User: How can a nanobody grip a mostly helical surface where greasy side chains lie among charged ones? The target is the TusA-related sulfurtransferase of Candidatus Planktophila limnetica.

Target sequence: MKEIDARGLRCPQPIIELSKEVTFMQAGDQVMLHSDDPATEPDLVAWSRMTGNVFDKKSKDLFVITKLSER

Starting nanobody: EVQLAESGGGLVEPGGSLRLSCAASGRISDFDILGWGRQAPGKQRELVATIFSDGTTEYVDSVKGRFTISRDNAKNTVYLQMNSLKPEDTAVYYCNAARFRSGRPGTDSWGQGTQVTVSS

This is the structural model for those sequences.
Amino acid sequence: MKEIDARGLRCPQPIIELSKEVTFMQAGDQVMLHSDDPATEPDLVAWSRMTGNVFDKKSKDLFVITKLSER
Amino acid sequence: EVQLAESGGGLVEPGGSLRLSCAASGRISDFDILGWGRQAPGKQRELVATIFSDGTTEYVDSVKGRFTISRDNAKNTVYLQMNSLKPEDTAVYYCNAARFRSGRPGTDSWGQGTQVTVSS
Repeated sequence: MKEIDARGLRCPQPIIELSKEVTFMQAGDQVMLHSDDPATEPDLVAWSRMTGNVFDKKSKDLFVITKLSER
Repeated sequence: EVQLAESGGGLVEPGGSLRLSCAASGRISDFDILGWGRQAPGKQRELVATIFSDGTTEYVDSVKGRFTISRDNAKNTVYLQMNSLKPEDTAVYYCNAARFRSGRPGTDSWGQGTQVTVSS
């Protein structure tokens, strides 16, 4: 599982880095996002609606993203 | 709120080209992600091309090498150059703009769409 270290980055950068990785992923693939920006979770809600992908918050600073679109 | 207006769609033969334009009512330099999506009949809308604020571009595999996204910040316009068009590219094409803001909900705007039809 790929990991994205976005700690220290601020909105919107964690979502931009995530989007770059997810564009090339296949449906069902997962990535971990490490982010300590409090804006990340609200941004992920918006991003999930935009892309159709989903996330699961594992801890304060850790999210697992799942690609749902076929590519 | 940004308004997005697509143009440049039409009917084209396989192998042909079209250039789509997306005019924005606000500054496109203010958005973190700009893109083009498409929706074929009976299918969900899918993103096909994205351009990020740092100039990086990404494409779905089915359009790589054929489609090119670009932007002109001075004209507040996003483009999609579509070459070597195939019947499976037939869809309504939508422009997309997303902005994420610390301490606020993010925004995700879509245009009204422009029809692209590729028929033999």

Advisor: It has to cover the greasy parts without stranding charges away from water. All structures and binding outcomes here are computed, not measured. Numbering is sequential along each chain, with no antibody scheme. Changed residues are always the binder's, and the residues they touch are the target's.

User: Take threonine in place of Ile33, tyrosine in place of Glu58 and lysine in place of Arg104. Glu58 rests on Thr23 and Phe24, Ile33 grazes Ser19 and Met50, and Arg104 grazes Asp43.

Advisor: Predicted binding is reduced relative to the start. With no reliable pose, the cause is unclear.

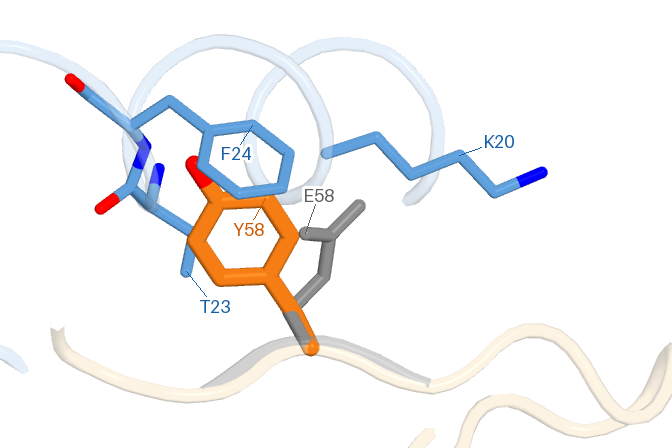
Tyrosine in place of Glu58, overlaid on the earlier pose near Lys20, Thr23 and Phe24, with the old side chain gray, the new orange and target residues blue. Each close-up shows one of several predicted models, with close polar atoms joined by dashes; the text counts only contacts that most of the models share.

User: What about aspartate in place of Phe100, the CDR3 residue lying against Pro12, Ile15, Asp43, Ala46 and Trp47?

Advisor: Predicted binding is sharply reduced, and no dependable pose emerges. A small acid probably suits neither this largely nonpolar patch nor the target's Asp43.

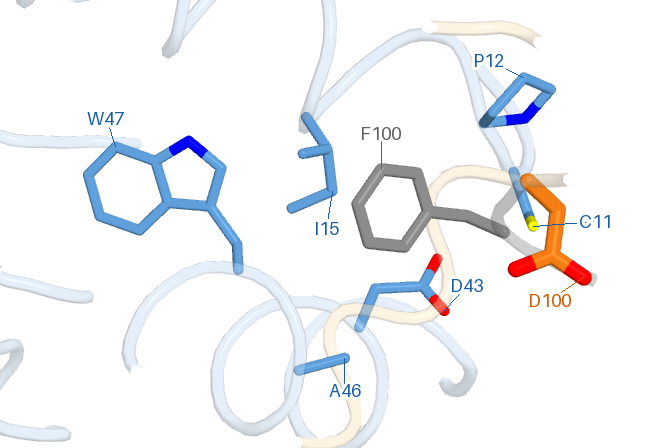
Aspartate in place of Phe100, overlaid on the earlier pose near Ile15, Asp43 and Trp47.

User: And arginine in place of Phe100, facing the same patch?

Advisor: Again predicted binding is greatly reduced, with placement uncertain. Since both charges fare badly, the patch likely prefers a nonpolar ring.

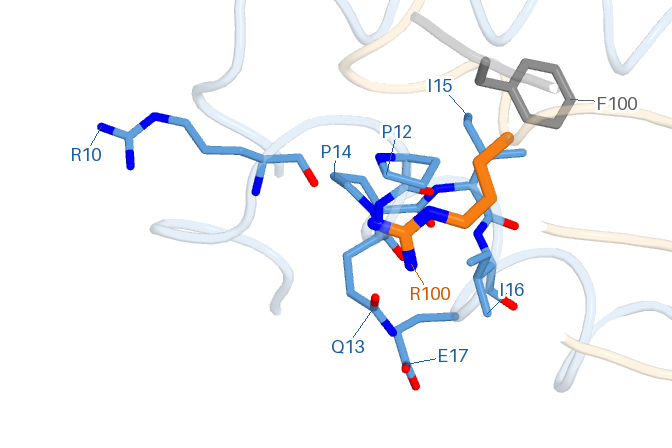
Arginine in place of Phe100, overlaid on the earlier pose near Pro12, Ile15 and Ile16.

User: Consider tyrosine in place of Asp32, phenylalanine in place of Gly103 and tyrosine in place of Asp108. Asp32 meets Pro12 and Ile16, Gly103 brushes Ala39, and Asp108 meets Met50.

Advisor: This mutant's predicted binding is reduced. The added rings might crowd the interface, but no trustworthy pose confirms that.

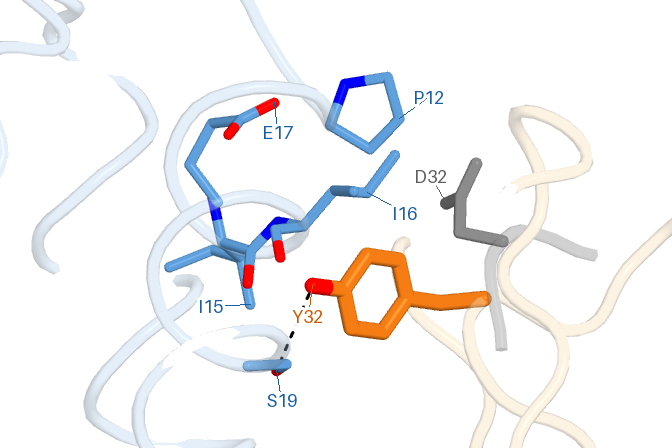
Tyrosine in place of Asp32, near Pro12 and Ile16.

User: How about isoleucine in place of Asp54, glutamate in place of Ser102 and leucine in place of Asp108? They replace a salt bridge to Lys20 and contacts with Cys11 and Met50, respectively.

Advisor: Predicted binding is heavily reduced, without a settled pose. Isoleucine cannot form that salt bridge, which may contribute.

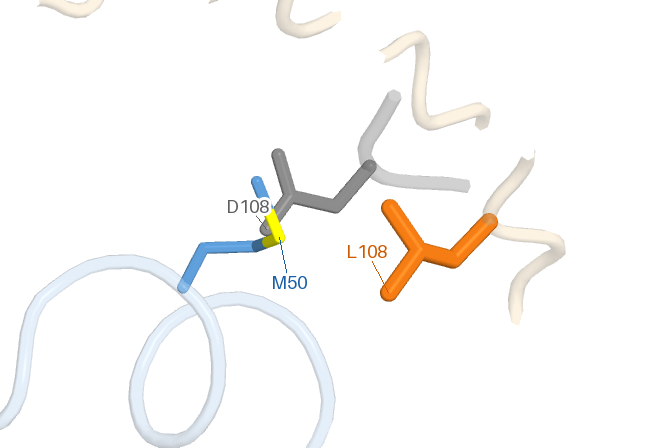
Leucine in place of Asp108, near Met50.

User: Suppose we put tryptophan in place of Phe100, on the Ile15 and Trp47 patch, and serine in place of Thr107, which has no lasting contact.

Advisor: Predicted binding is essentially unchanged, so the starting design remains the current lead. The pose shifts: Trp100 reaches Met50 but loses Pro12 and Ala46, while Ser107 brushes Met50. The binder's Val60 gains Phe24, and its Asp108 pairs with Arg71 as its Glu46 lets go. Gains and losses may cancel.

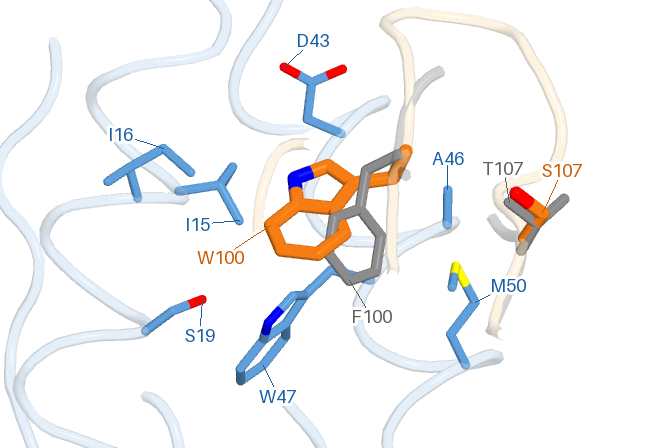
Tryptophan in place of Phe100 and serine in place of Thr107, near Trp47 and Met50, with the old binder overlaid on the new pose.

User: What if tryptophan in place of Phe100, at that same patch, comes with proline in place of Gly106, which skims Asp43 and Ala46?

Advisor: Predicted binding is greatly improved, making this the current lead. In a shifted pose, Trp100 keeps all five of phenylalanine's partners and adds Met50, while Pro106 lies against Ala46 and Met50. The binder's Ile33 gains Ile16, its Leu47 and Thr50 gain Phe24, and its Glu46 leaves Arg71. Proline may stiffen the loop around the larger ring, though this mutant cannot divide the credit.

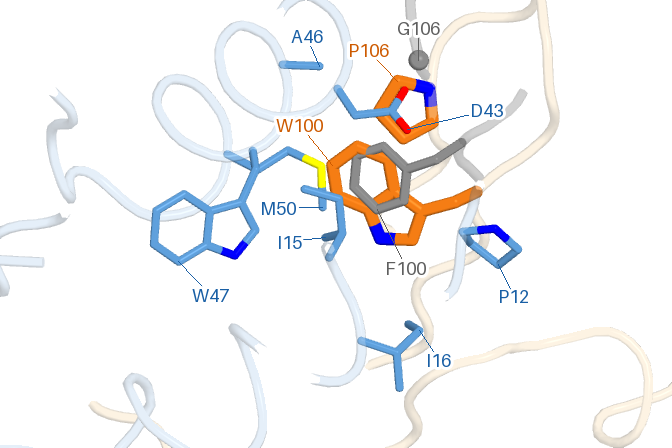
Tryptophan in place of Phe100 and proline in place of Gly106, near Ala46, Trp47 and Met50.

User: From that lead, take proline in place of Ile33, leucine in place of Phe52 and glycine in place of Ser102. Ile33 touches Ile16, Phe52 spans Ile16, Ser19 and Lys20, and Ser102 touches Cys11.

Advisor: Predicted binding is strongly reduced, and the pose is unresolved. Altered loop shape or lost packing could be responsible.

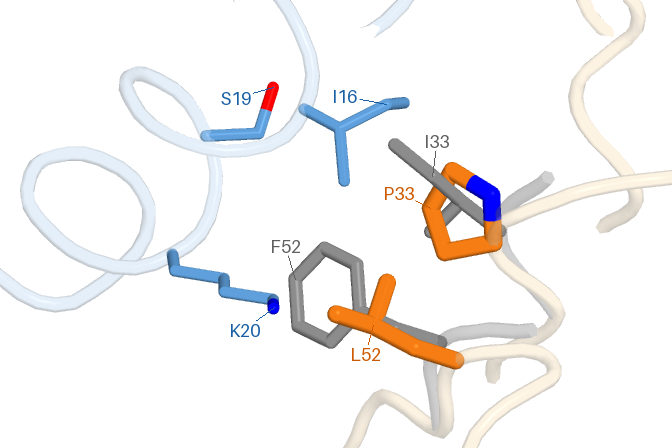
Leucine in place of Phe52 and proline in place of Ile33, overlaid on the earlier pose near Ile16, Ser19 and Lys20.

User: And leucine in place of Phe52, on that same helix, with lysine in place of Arg101, which grazes Cys11?

Advisor: The result is greatly reduced predicted binding. Lys101 meets Cys11 and Pro12, but Leu52 retains only Ile16. The binder's Asp32 and Ile33 lose Ile16, and its Leu47 loses Phe24. Leucine seems too small to span the helix, although it is not tested alone.

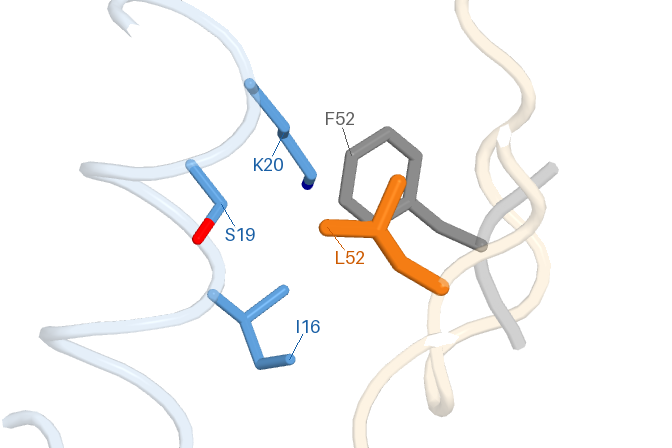
Leucine in place of Phe52, near Ile16, Ser19 and Lys20.

User: What does phenylalanine in place of Trp100 do alone, given tryptophan's reach from Pro12 to Met50?

Advisor: Predicted binding is reduced. Phe100 misses Pro12 and Ala46, and the binder's Ile33 loses Ile16. With Pro106 present, tryptophan itself matters, probably by covering more surface.

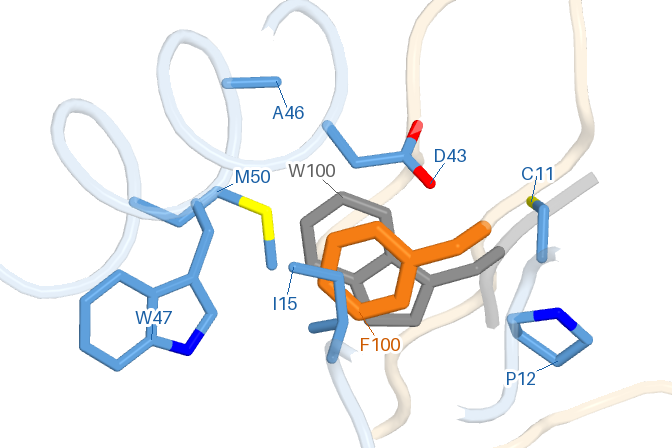
Phenylalanine in place of Trp100, near Pro12, Ala46 and Trp47.

User: Consider phenylalanine in place of Asp32, threonine in place of Ile33 and alanine in place of Thr50. Asp32 touches Pro12, both it and Ile33 touch Ile16, and Thr50 touches Phe24.

Advisor: Predicted binding is severely reduced. No credible pose is available to explain why.

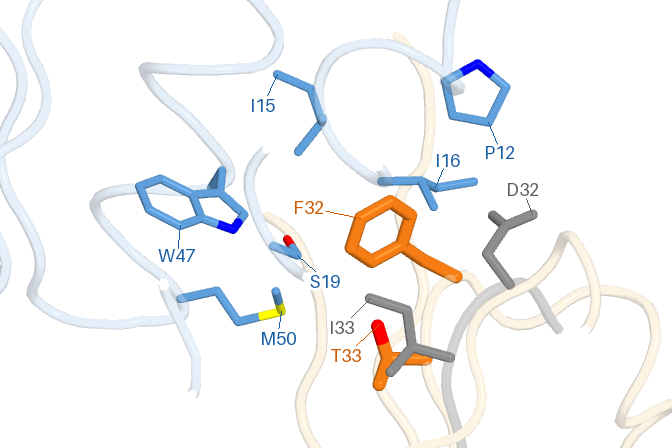
Phenylalanine in place of Asp32 and threonine in place of Ile33, near Pro12 and Ile16.

User: How about phenylalanine in place of Trp100 with glutamate in place of Asp108? Both old residues touch Met50.

Advisor: Here predicted binding is reduced. Phe100 lacks Ala46 and Met50, while Glu108 keeps Met50. The binder's Ala98 gains Met50, its Pro106 loses it, and its Thr50 loses Phe24. The smaller ring may suffice to explain this, since it has a similar effect alone.

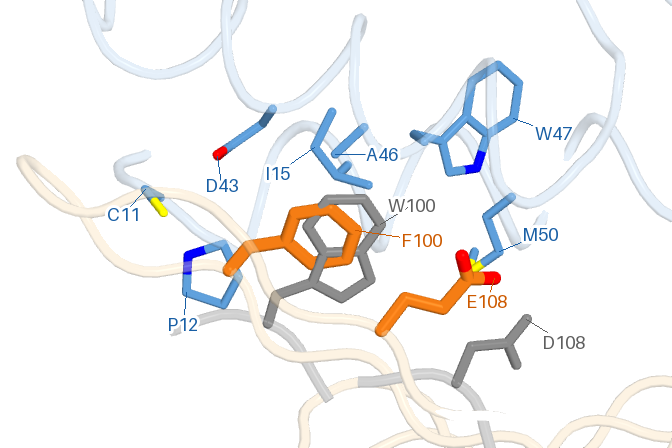
Phenylalanine in place of Trp100 and glutamate in place of Asp108, near Trp47 and Met50.

User: Take asparagine in place of Asp32, leucine in place of Ala98 and phenylalanine in place of Trp100. Asp32 meets Pro12 and Ile16, Ala98 skims Met50, and Trp100 covers the Trp47 patch.

Advisor: Predicted binding is sharply reduced, with no firm pose. The drop exceeds phenylalanine's own, suggesting a further cost from the other changes.

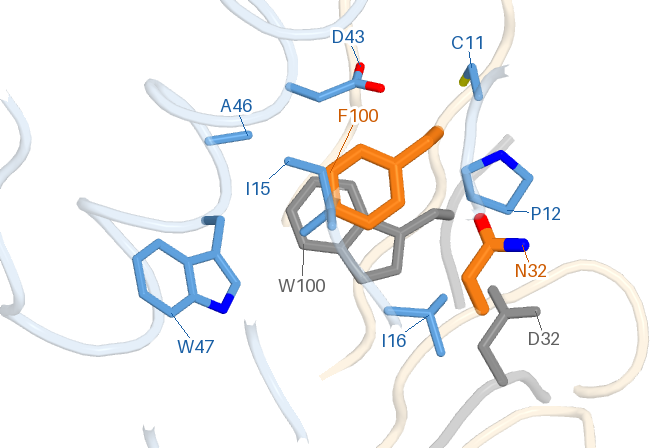
Phenylalanine in place of Trp100 and asparagine in place of Asp32, near Pro12, Ile16 and Trp47.

User: What of glycine in place of Asp54, asparagine in place of Pro106 and serine in place of Asp108? Asp54 pairs with Lys20, Pro106 touches Ala46, and both Pro106 and Asp108 touch Met50.

Advisor: Predicted binding is greatly reduced and placement is uncertain. Losing both a charge pair and proline's rigidity is a plausible cause.

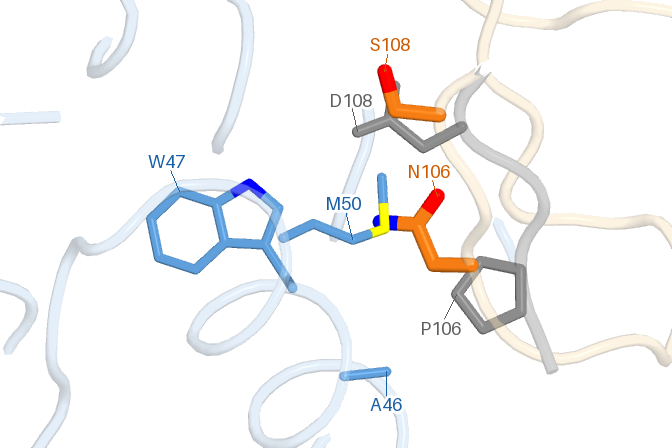
Asparagine in place of Pro106 and serine in place of Asp108, overlaid on the earlier pose near Ala46 and Met50.

User: And glutamate in place of Asp54, leucine in place of Tyr59 and arginine in place of Asp108? The originals pair with Lys20, graze Phe24 and touch Met50, respectively.

Advisor: This mutant shows heavily reduced predicted binding and no reliable pose. Keeping an acid at 54 is not enough in this combination.

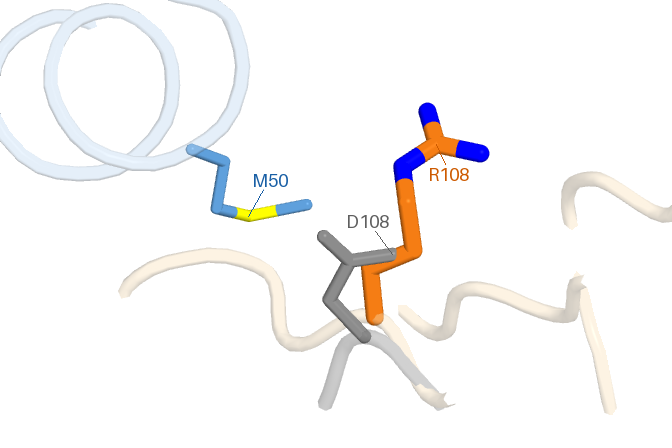
Arginine in place of Asp108, overlaid on the earlier pose near Met50.

User: Suppose we use leucine in place of Phe52, which spans Ile16 to Lys20, and threonine in place of Ser102, beside Cys11.

Advisor: Predicted binding is strongly reduced, with the pose unresolved. Every mutant carrying Leu52 fares this way, which suggests the ring matters.

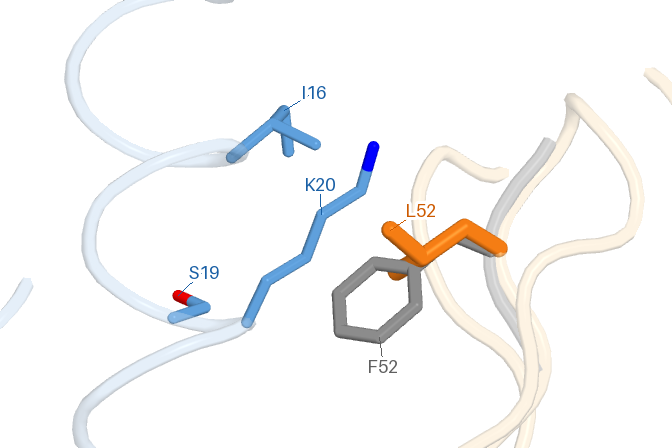
Leucine in place of Phe52, overlaid on the earlier pose near Ile16, Ser19 and Lys20.

User: What about isoleucine in place of Glu58, which now touches just Phe24?

Advisor: Predicted binding is improved, and this becomes the current lead. Ile58 nestles against Lys20, Thr23 and Phe24, although the binder's Thr50 loses Phe24. A compact hydrocarbon probably suits the target's ring and lysine stem better than an acid does.

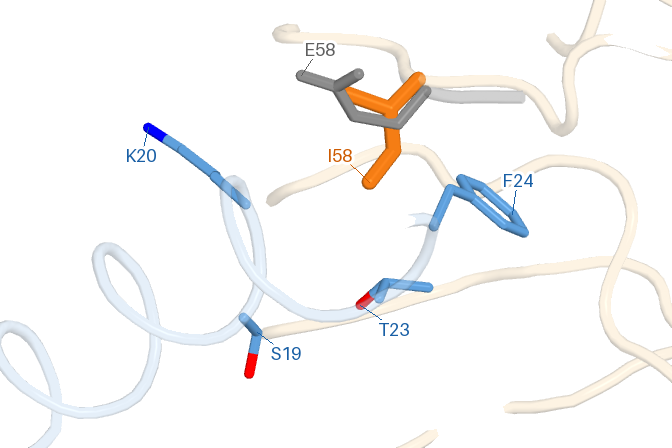
Isoleucine in place of Glu58, near Lys20, Thr23 and Phe24.

User: And serine in place of Thr107, which makes no lasting contact?

Advisor: Predicted binding is greatly reduced. Serine makes no lasting contact either, so the contacts do not explain it.

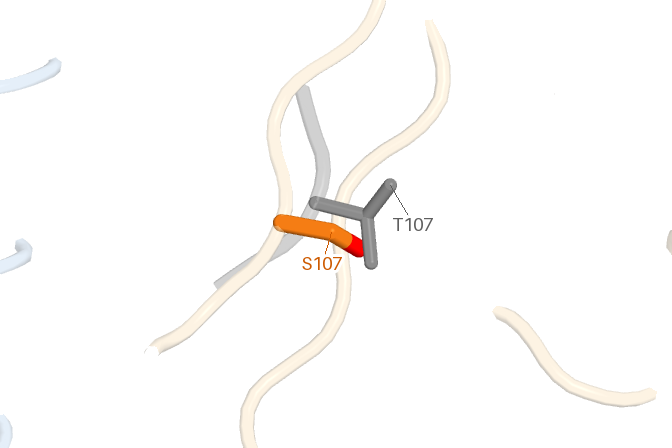
Serine in place of Thr107, with no target residue close enough to draw.

User: Consider glutamine in place of Ile33, serine in place of Thr107 and glutamate in place of Asp108. Ile33 touches Ile16, Thr107 has no steady partner, and Asp108 touches Met50.

Advisor: Predicted binding is greatly improved, giving a new current lead. Gln33 only brushes Ser19, and Ser107 and Glu108 only brush Met50. Elsewhere, the binder's Asp54 gains packing and a hydrogen bond with Gln13, and its Thr56 hydrogen-bonds to Lys20. Its Asp32 loses Ile16, and its Trp100 loses Pro12 and Met50. The benefit may be indirect, through those CDR2 bonds. No single change earns the credit, and Ser107 evidently depends on its context.

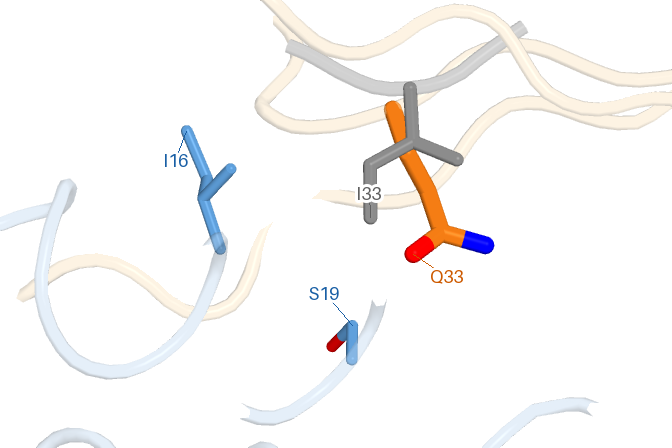
Glutamine in place of Ile33, near Ile16 and Ser19.

User: Which design is best overall?

Advisor: That one, carrying Gln33, Ile58, Trp100, Pro106, Ser107 and Glu108. Its modelled interface is confident, and predicted binding is greatly improved over the start.

Final sequence: EVQLAESGGGLVEPGGSLRLSCAASGRISDFDQLGWGRQAPGKQRELVATIFSDGTTIYVDSVKGRFTISRDNAKNTVYLQMNSLKPEDTAVYYCNAARWRSGRPPSESWGQGTQVTVSS

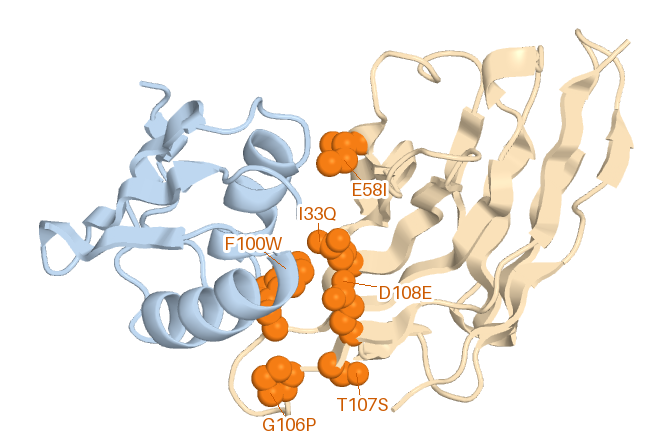
The final complex, target pale blue and binder pale orange, with side chains that differ from the start as orange spheres.

User: So what does this target want from a binder?

Advisor: The predictions favor a large aromatic at binder position 100, preferably tryptophan, against the target's Ile15, Asp43, Ala46 and Trp47, with Pro106 alongside on Ala46. They favor Phe52 across the target's Ile16, Ser19 and Lys20, and a compact nonpolar side chain at 58, joining the binder's Leu47 and Val60 around Phe24.

Polar groups complete the modelled interface. The binder's Asp54 and Thr56 engage Lys20, Asp54 also bonds to Gln13 despite the like charge of nearby Glu17, and Ser102 hydrogen-bonds to Asp43.

The predictions argue against a charge at 100 and against serine at 107 on its own. From combined changes only, they also discourage shrinking Phe52, replacing Asp54 or putting a ring at 32.